The binder covered a patch of strand, loops and flanking helices on an NADPH-dependent FMN reductase-like domain-containing protein from Actinomycetota. All structures and binding effects described here were computed, not measured.

The target sequence, possibly a single domain of the protein: MTPSFRAIAFSGSLRNGSSNTALVRMAQRLAPPELHIEIIDWVHELPWMNPDLETDPPEPVQRWWNALREADALIVGMPEYNWNPTPLAKNALDWATRPPDDRAINGTAVAFLSSAGRAGGANSQGNIGTILGYMGAIVVDEPPVRLSLVADRINADGTTDDPEIEAAVSAKLDAVVAALHARPS

The starting design, a 63-residue minibinder: LPAYLSFDSTKYPLDPGMSDAEWIRKLEEYAAQAAANGDYKESAELIELVEHFKKYLPDWKDQ

Folding the sequences together gives this model.
């Protein structure tokens, strides 16, 4: 029996009705049998990134670091504000690159799902993906999920009538599983 | 997959601050350049993207 991989997922949006939150729900629904996706809704409890907090980390930071270290993968529904991640997503991901001598994200497979404007999230995904790769994450950049101007095709519960959107999300999840299988032992 | 589900605008000289009209005109230019170079798959993908933007950015003509 093939071992299950565990992913955690969060939405970079606090907005009710966000298509990026819906994409996280869609990913959970479409996950292949090997991949268990737990959606977490508490990353907003993280304090703003502050290095002074690292030596005696608050409970939300400890919880976040523990969740990342226990997970095989992190899936982020990542809105693009001004060609960058949202403040929520950026803060959570900054904390994930800490502490400097034992980065919580090290060795974790990371995938982005974006529903955004005309650029589909390409700038934010590129910028944050480069940072996380430098910090030791396994960034699953291909195939992309950069959904441009299709938010109205995605229902809040993560369903859609658009089979091309489902195919894009499924292909990304398959790539996450493939990356996890390819990891050094 | 349709181009608007996977487009990587960072591979083209498209400033983030361009108006929607400028963005569309630049993509039309790049599609024509790709066709002139014989890159018909790329040209077709860019045209598909332009048609998508014209549909979902209807005020682009006012910009």
């Amino acid at each position: 029996m093939t071992p299950s991989f565990r992913a955690i997922a969060f939405s970079g949006s606090l907005r009710n009705g966000s298509s990026n939150t819906a994409l996280v729900r869609m990913a959970q629904r479409l996950a292949p049998p090997e991949l268990h996706i737990e959606i977490i809704d508490w990353v907003h409890e993280l304090p703003w990134m502050n290095p002074d907090l690292e030596t005696d980390p608050p409970e939300p930071v400890q919880r976040w670091w523990n969740a990342l270290r226990e997970a095989d993968a992190l899936i982020v529904g990542m809105p693009e504000y001004n060609w960058n991640p949202t403040p929520l997503a950026k803060n959570a991901l900054d904390w994930a690159t800490r502490p400097p001598d034992d980065r919580a994200i090290n060795g974790t497979a990371v995938a982005f799902l974006s529903s955004a404007g005309r650029a589909g999230g390409a700038n934010s995904q590129g910028n944050i993906g480069t940072i996380l790769g430098y910090m030791g994450a396994i960034v699953v950049d291909e195939p992309p999920v950069r959904l441009s101007l299709v938010a109205d095709r995605i229902n809040a519960d993560g369903t859609t009538d658009d089979p091309e959107i489902e195919a894009a999300v499924s292909a990304k999840l398959d790539a996450v599983v493939a990356a996890l299988h390819a990891r050094p032992s | 997959l349709p181009a608007y589900l996977s487009f990587d605008s960072t591979k083209y000289p498209l400033d983030p601050g361009m108006s929607d009209a400028e963005w569309i005109r630049k993509l039309e230019e790049y599609a024509a350049q790709a066709a002139a170079n014989g890159d018909y798959k790329e040209s077709a993908e860019l045209i598909e993207l332009v048609e998508h933007f014209k549909k979902y950015l209807p005020d682009w003509k006012d910009q």

Each mutant was made from, and compared with, the best design up to that point, called the parent sequence. All mutations were in the binder.

## Mutant 1: Trp23Phe

Trp23, in the binder's first helix, rested against target Arg118 and Ala119. With Trp23Phe, the binder was predicted to bind about as before, and the parent sequence was kept. Phenylalanine still reached Arg118, though not Ala119, which suggested that a smaller aromatic ring could do much of the same work.

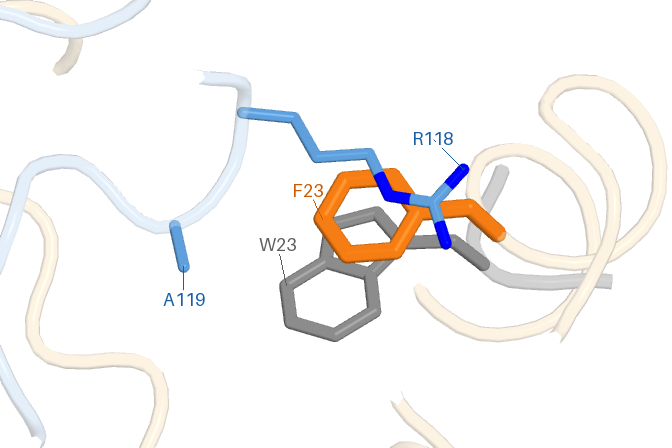
Trp23Phe beside target Arg118 and Ala119, with the old side chain in gray, the new one in orange and target residues in blue. Only one of the repeated predictions is pictured each time, with dashes for its possible hydrogen bonds; some don't hold up in repeat predictions, and the text doesn't count them.

## Mutant 2: Pro2Glu and Asp20Ser

Pro2, in the binder's N-terminal loop, lay against target Glu164, while Asp20 in the first helix formed a salt bridge with target Arg118. Together, Pro2Glu and Asp20Ser weakened predicted binding and were dropped. No reliable model of the complex emerged. Placing an acid beside Glu164 and removing the charge partner of Arg118 could each have hurt, but their effects could not be separated.

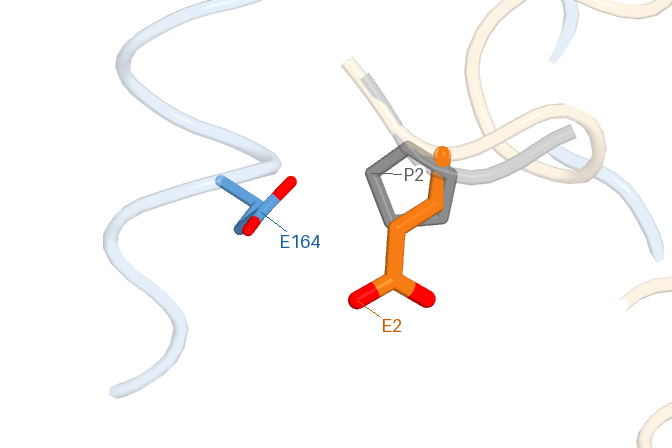
Pro2Glu with target Glu164.

## Mutant 3: Leu5Ala

Binder Leu5, also in the N-terminal loop, hydrogen-bonded backbone to backbone with target Arg146 and nestled among target Leu147, Val150, Glu164 and Ile165. The computed effect of Leu5Ala on binding was detrimental, so leucine stayed. The mutant's position on the target was uncertain, but a methyl group was probably too small to cover this largely nonpolar patch between strand and helix.

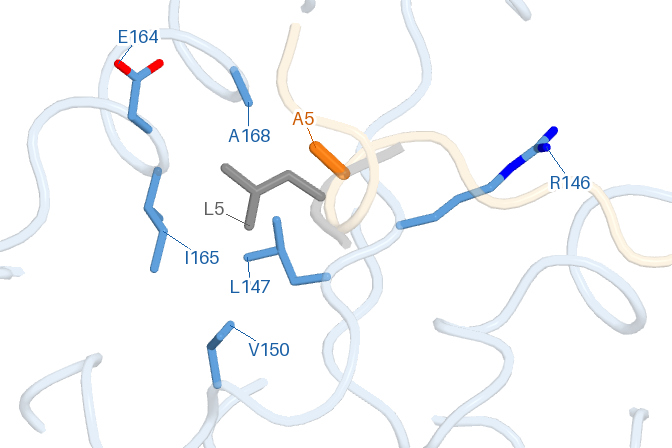
Leu5Ala among target Arg146, Leu147, Val150, Glu164, Ile165 and Ala168.

## Mutant 4: Leu5Lys and Trp23Gln

Binder Leu5 occupied the patch around target Leu147 and Ile165, and binder Trp23 covered target Arg118 and Ala119. With Leu5Lys and Trp23Gln, the binder was expected to bind far less avidly, and neither mutation was retained. The complex could not be modelled with confidence. Charged or polar groups at two separate hydrophobic contacts plausibly made both harder to bury, though the share of each was unknown.

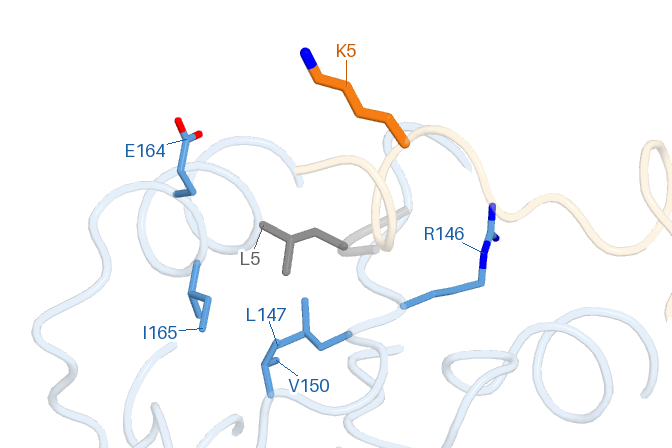
Leu5Lys, overlaid on the parent's pose, with target Arg146, Leu147, Val150, Glu164 and Ile165.

## Mutant 5: Phe53Glu

Phe53, in the binder's second helix, leaned on target Arg118 and Leu149. Phe53Glu weakened modelled binding and was set aside. It gave no dependable bound structure. Although glutamate can pair with arginine, here it would probably have brought a charge against Leu149 and taken nonpolar cover from the hydrocarbon part of Arg118.

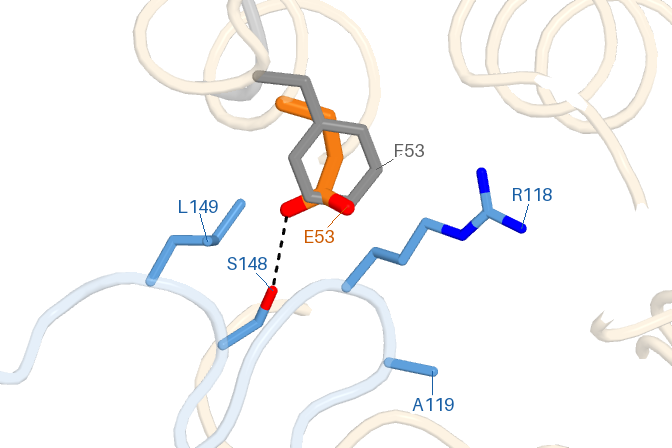
Phe53Glu near target Arg118, Ala119, Ser148 and Leu149.

## Mutant 6: Leu49Phe and Tyr56Met

In the binder's second helix, Leu49 had no consistent contact with the target, whereas Tyr56 touched target Leu149 and hydrogen-bonded to target Arg153. The predicted effect of Leu49Phe with Tyr56Met on binding was favorable, and this mutant became the parent sequence.

Phe49 now reached target Ser148, and Met56 stayed against Leu149 without the bond to Arg153. Elsewhere, binder Tyr4 gained a hydrogen bond to target Asp162. The larger ring may have extended the interface, and flexible methionine may have fitted Leu149 more easily, but neither mutation was tested alone.

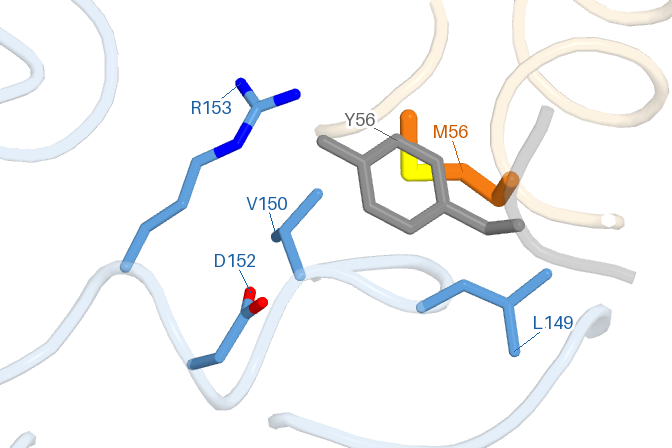
Tyr56Met with target Leu149, Val150, Asp152 and Arg153.

## Mutant 7: Phe53Leu

In the new parent sequence, binder Phe53 still met target Arg118 and Leu149. With Phe53Leu, the binder was predicted to bind much more avidly, and the mutation was carried forward alongside Phe49 and Met56.

Leu53 kept the contact with Arg118 but not with Leu149. Binder Leu5 gained contact with target Ala168, and binder Trp23 with target Trp83. A smaller side chain that remained hydrophobic may have let the whole binder settle more snugly.

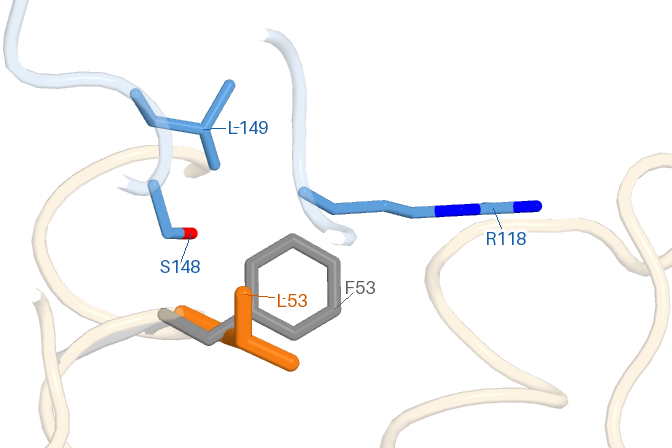
Phe53Leu beside target Arg118, Ser148 and Leu149.

## Mutant 8: Thr10Ser

Binder loop residue Thr10 sat against Ala122 and Asn123 in a target helix. Thr10Ser had essentially no effect on computed binding, and the parent sequence stood. Serine touched the same residues, so threonine's extra methyl group seemed to contribute little.

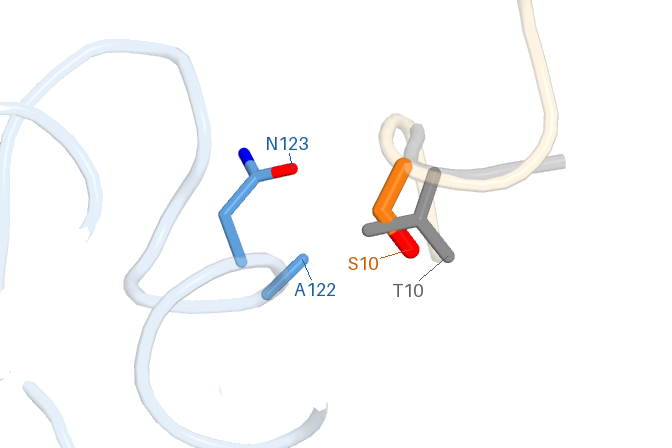
Thr10Ser with target Ala122 and Asn123.

## Mutant 9: Phe49Leu and Met56Tyr

Binder Phe49 contacted target Ser148, and binder Met56 contacted target Leu149. Phe49Leu and Met56Tyr restored the starting residues while leaving Leu53 in place. Their effect on predicted binding was strongly detrimental, and they were discarded. No trustworthy placement on the target was found. Leu53 apparently needed Phe49, Met56 or both, perhaps because these positions share a helix face and pack as a unit.

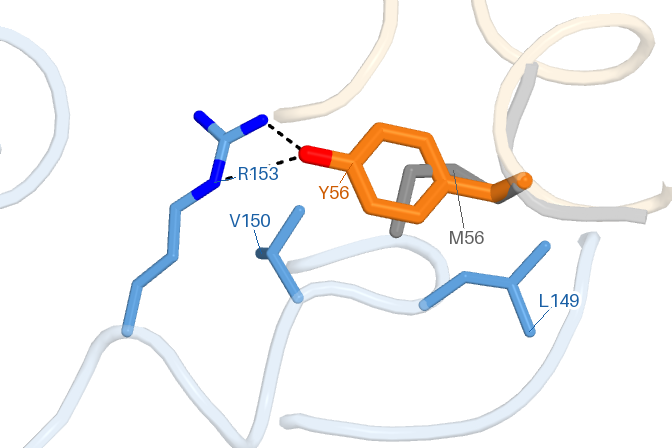
Met56Tyr near target Leu149, Val150 and Arg153.

## Mutant 10: Ser9Met

Ser9, in the binder's N-terminal loop, only grazed target Ala119, Ala122 and Asn123. With Ser9Met, the binder was expected to bind less avidly, so serine remained. Methionine made fuller contact with Ala119, but binder Leu5 parted from target Ala168. The added bulk may have nudged the loop, gaining packing in one place at the expense of another.

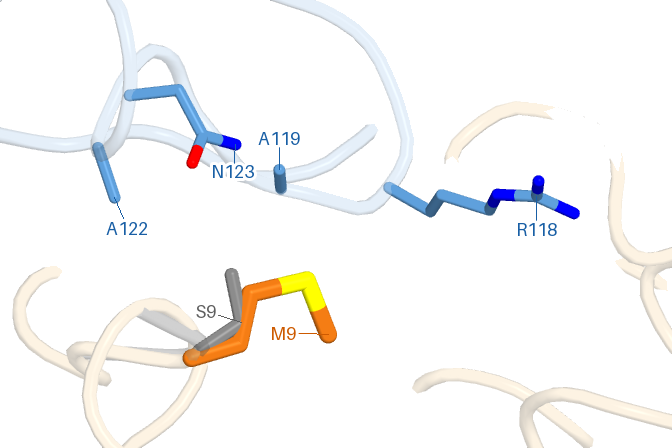
Ser9Met among target Arg118, Ala119, Ala122 and Asn123.

## Mutant 11: Pro2Leu

Binder Pro2 rested on Glu164 in a target helix. Pro2Leu greatly weakened modelled binding and was not kept. Leucine still touched Glu164, yet binder Leu1 left target Pro144, and binder Leu5 lost its backbone bond to target Arg146 and its contact with Glu164. Proline's ring restricts the backbone, and this probably helped hold the N-terminal segment in line with the target strand.

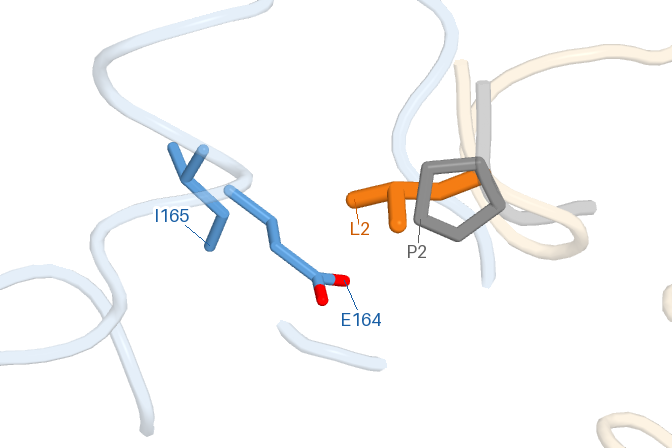
Pro2Leu beside target Glu164.

## Mutant 12: Pro16Glu

Pro16, in the loop before the binder's first helix, lay on target Trp83 and hydrogen-bonded through its backbone to target Arg118. The computed effect of Pro16Glu on binding was highly detrimental, leaving the parent sequence unchanged.

Glutamate stayed against Trp83 but lost the bond to Arg118. Binder Phe7 and Ser9 found new contacts, while binder Ser6 lost its bond to target Arg146 and binder Thr10 left target Ala122. Proline likely both shaped this loop and suited the aromatic surface better than a flexible acid did.

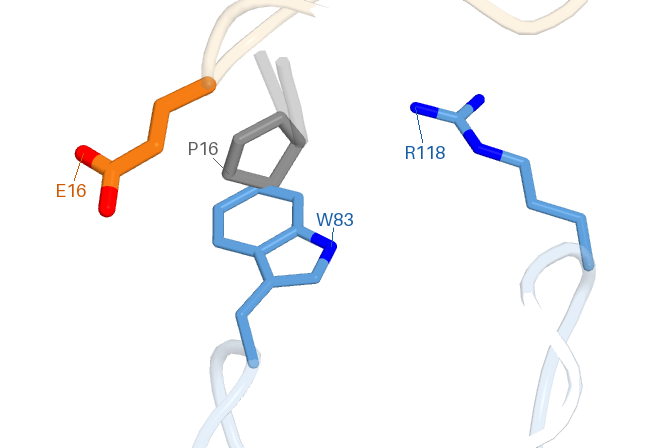
Pro16Glu with target Trp83 and Arg118.

## Mutant 13: Leu5Asp and Ser19Lys

Binder Leu5 paired its backbone with that of target Arg146 and touched target Glu164 and Ala168, while binder loop residue Ser19 merely brushed target Arg118. With Leu5Asp and Ser19Lys, the binder was predicted to bind far less avidly, and both were dropped.

Asp5 lay against target Pro144 and Leu147, with a hydrogen bond to the Arg146 backbone replacing the main-chain pairing. Binder Ser6 lost its bond to Arg146, and binder Thr10 came away from the target helix. Lys19 remained marginal to Arg118. An acid at a nonpolar site near Glu164 was a plausible cause, although repulsion between Lys19 and Arg118 could not be excluded.

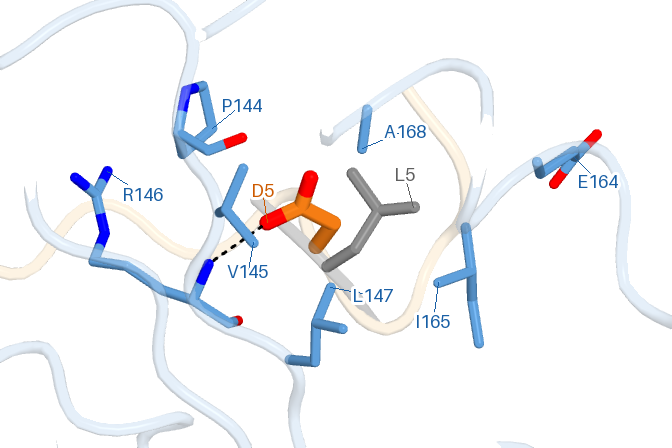
Leu5Asp with target Pro144, Val145, Arg146, Leu147, Glu164, Ile165 and Ala168.

## Mutant 14: Pro2Ala

Binder Pro2, the neighbor of target Glu164, was exchanged for a small residue. Pro2Ala sharply weakened predicted binding, so proline was retained. Alanine hardly reached Glu164, and binder Leu1, Ser6 and Thr10 lost interactions with target Pro144, Arg146 and Ala122, respectively. Since both alanine and leucine fared poorly, proline's rigidity seemed to matter more than its size.

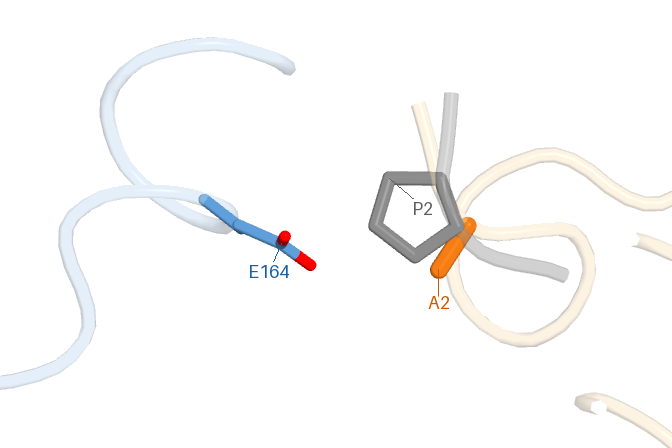
Pro2Ala next to target Glu164.

## Mutant 15: Tyr4Phe

Binder loop residue Tyr4 paired its backbone with that of target Ser148, touched target Val150 and hydrogen-bonded to target Asp162. The modelled effect of Tyr4Phe on binding was severely detrimental, and tyrosine stayed.

Phe4 kept the Ser148 and Val150 contacts and added target Leu147, Glu164 and Ile165, but the bond to Asp162 was gone. Binder Leu5 lost its hold on target Arg146 and Glu164. Without its hydroxyl anchor, the ring may have slid toward the site of Leu5 and displaced it.

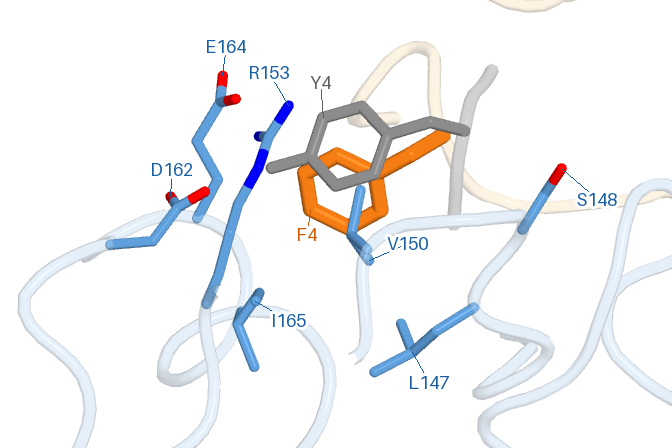
Tyr4Phe among target Leu147, Ser148, Val150, Arg153, Asp162, Glu164 and Ile165.

## Mutant 16: Leu5Gln and Asp20Gln

Binder Leu5 engaged target Arg146, Glu164 and Ala168, and binder Asp20 supplied the salt bridge to target Arg118. With Leu5Gln and Asp20Gln, the binder was expected to bind much less avidly, and the pair was not adopted. The bound arrangement was too uncertain to interpret. Lost hydrophobic packing, lost charge pairing or both could have been responsible.

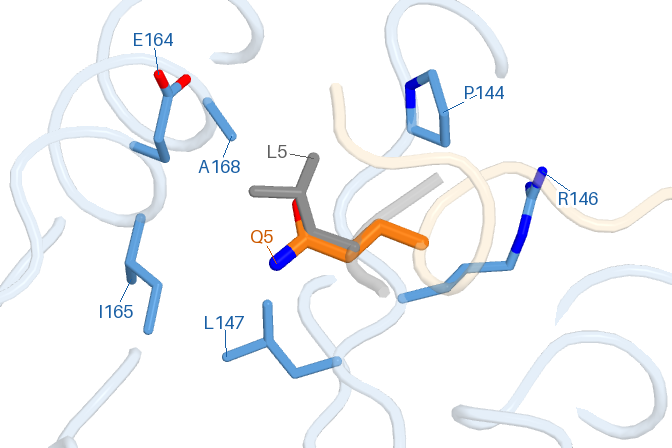
Leu5Gln, overlaid on the parent's pose, with target Pro144, Arg146, Leu147, Glu164, Ile165 and Ala168.

## The final design and what the target favored

The best design was mutant 7, which carried Leu49Phe, Phe53Leu and Tyr56Met. It was predicted to bind far better than the starting design, and its interface was modelled with confidence.

Its sequence: LPAYLSFDSTKYPLDPGMSDAEWIRKLEEYAAQAAANGDYKESAELIEFVEHLKKMLPDWKDQ

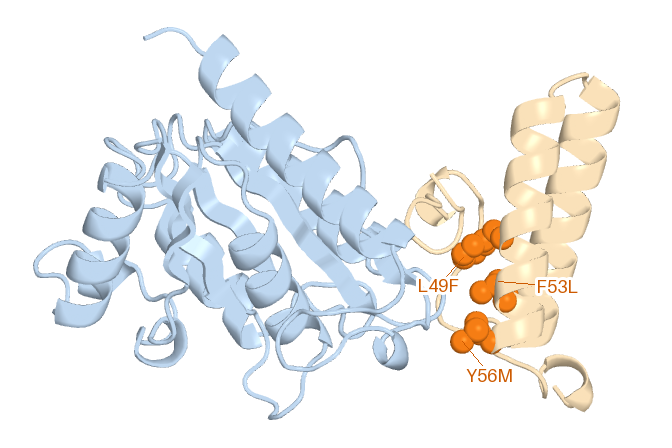
The whole final complex, with the target in pale blue, the binder in pale orange and the side chains that differ from the start as orange spheres.

Along the target strand from Arg146 to Ser148, the predictions favored a binder loop held by backbone hydrogen bonds. That loop did best with a rigid proline at position 2, a tyrosine at 4 able to bond to target Asp162, and a hydrophobic leucine at 5. Binder position 9 preferred serine to bulky methionine, while 10 accepted threonine or serine.

Around target Trp83 and Arg118, the predictions favored binder Pro16 and an aromatic residue at 23. The salt bridge from binder Asp20 also looked worth keeping, although that residue was never changed alone. Facing target Arg118, Ser148 and Leu149, the preferred surface was a hydrophobic helix face combining binder Phe49, Leu53 and Met56.

The predictions argued against replacing binder Pro2 or Pro16, removing the Tyr4 hydroxyl, shrinking Leu5 or putting an acid at 53. Polar residues at 5 also fared badly, though always alongside a second mutation. Extra local contacts did not improve predicted binding when they came at the cost of the N-terminal loop's existing hold on the target.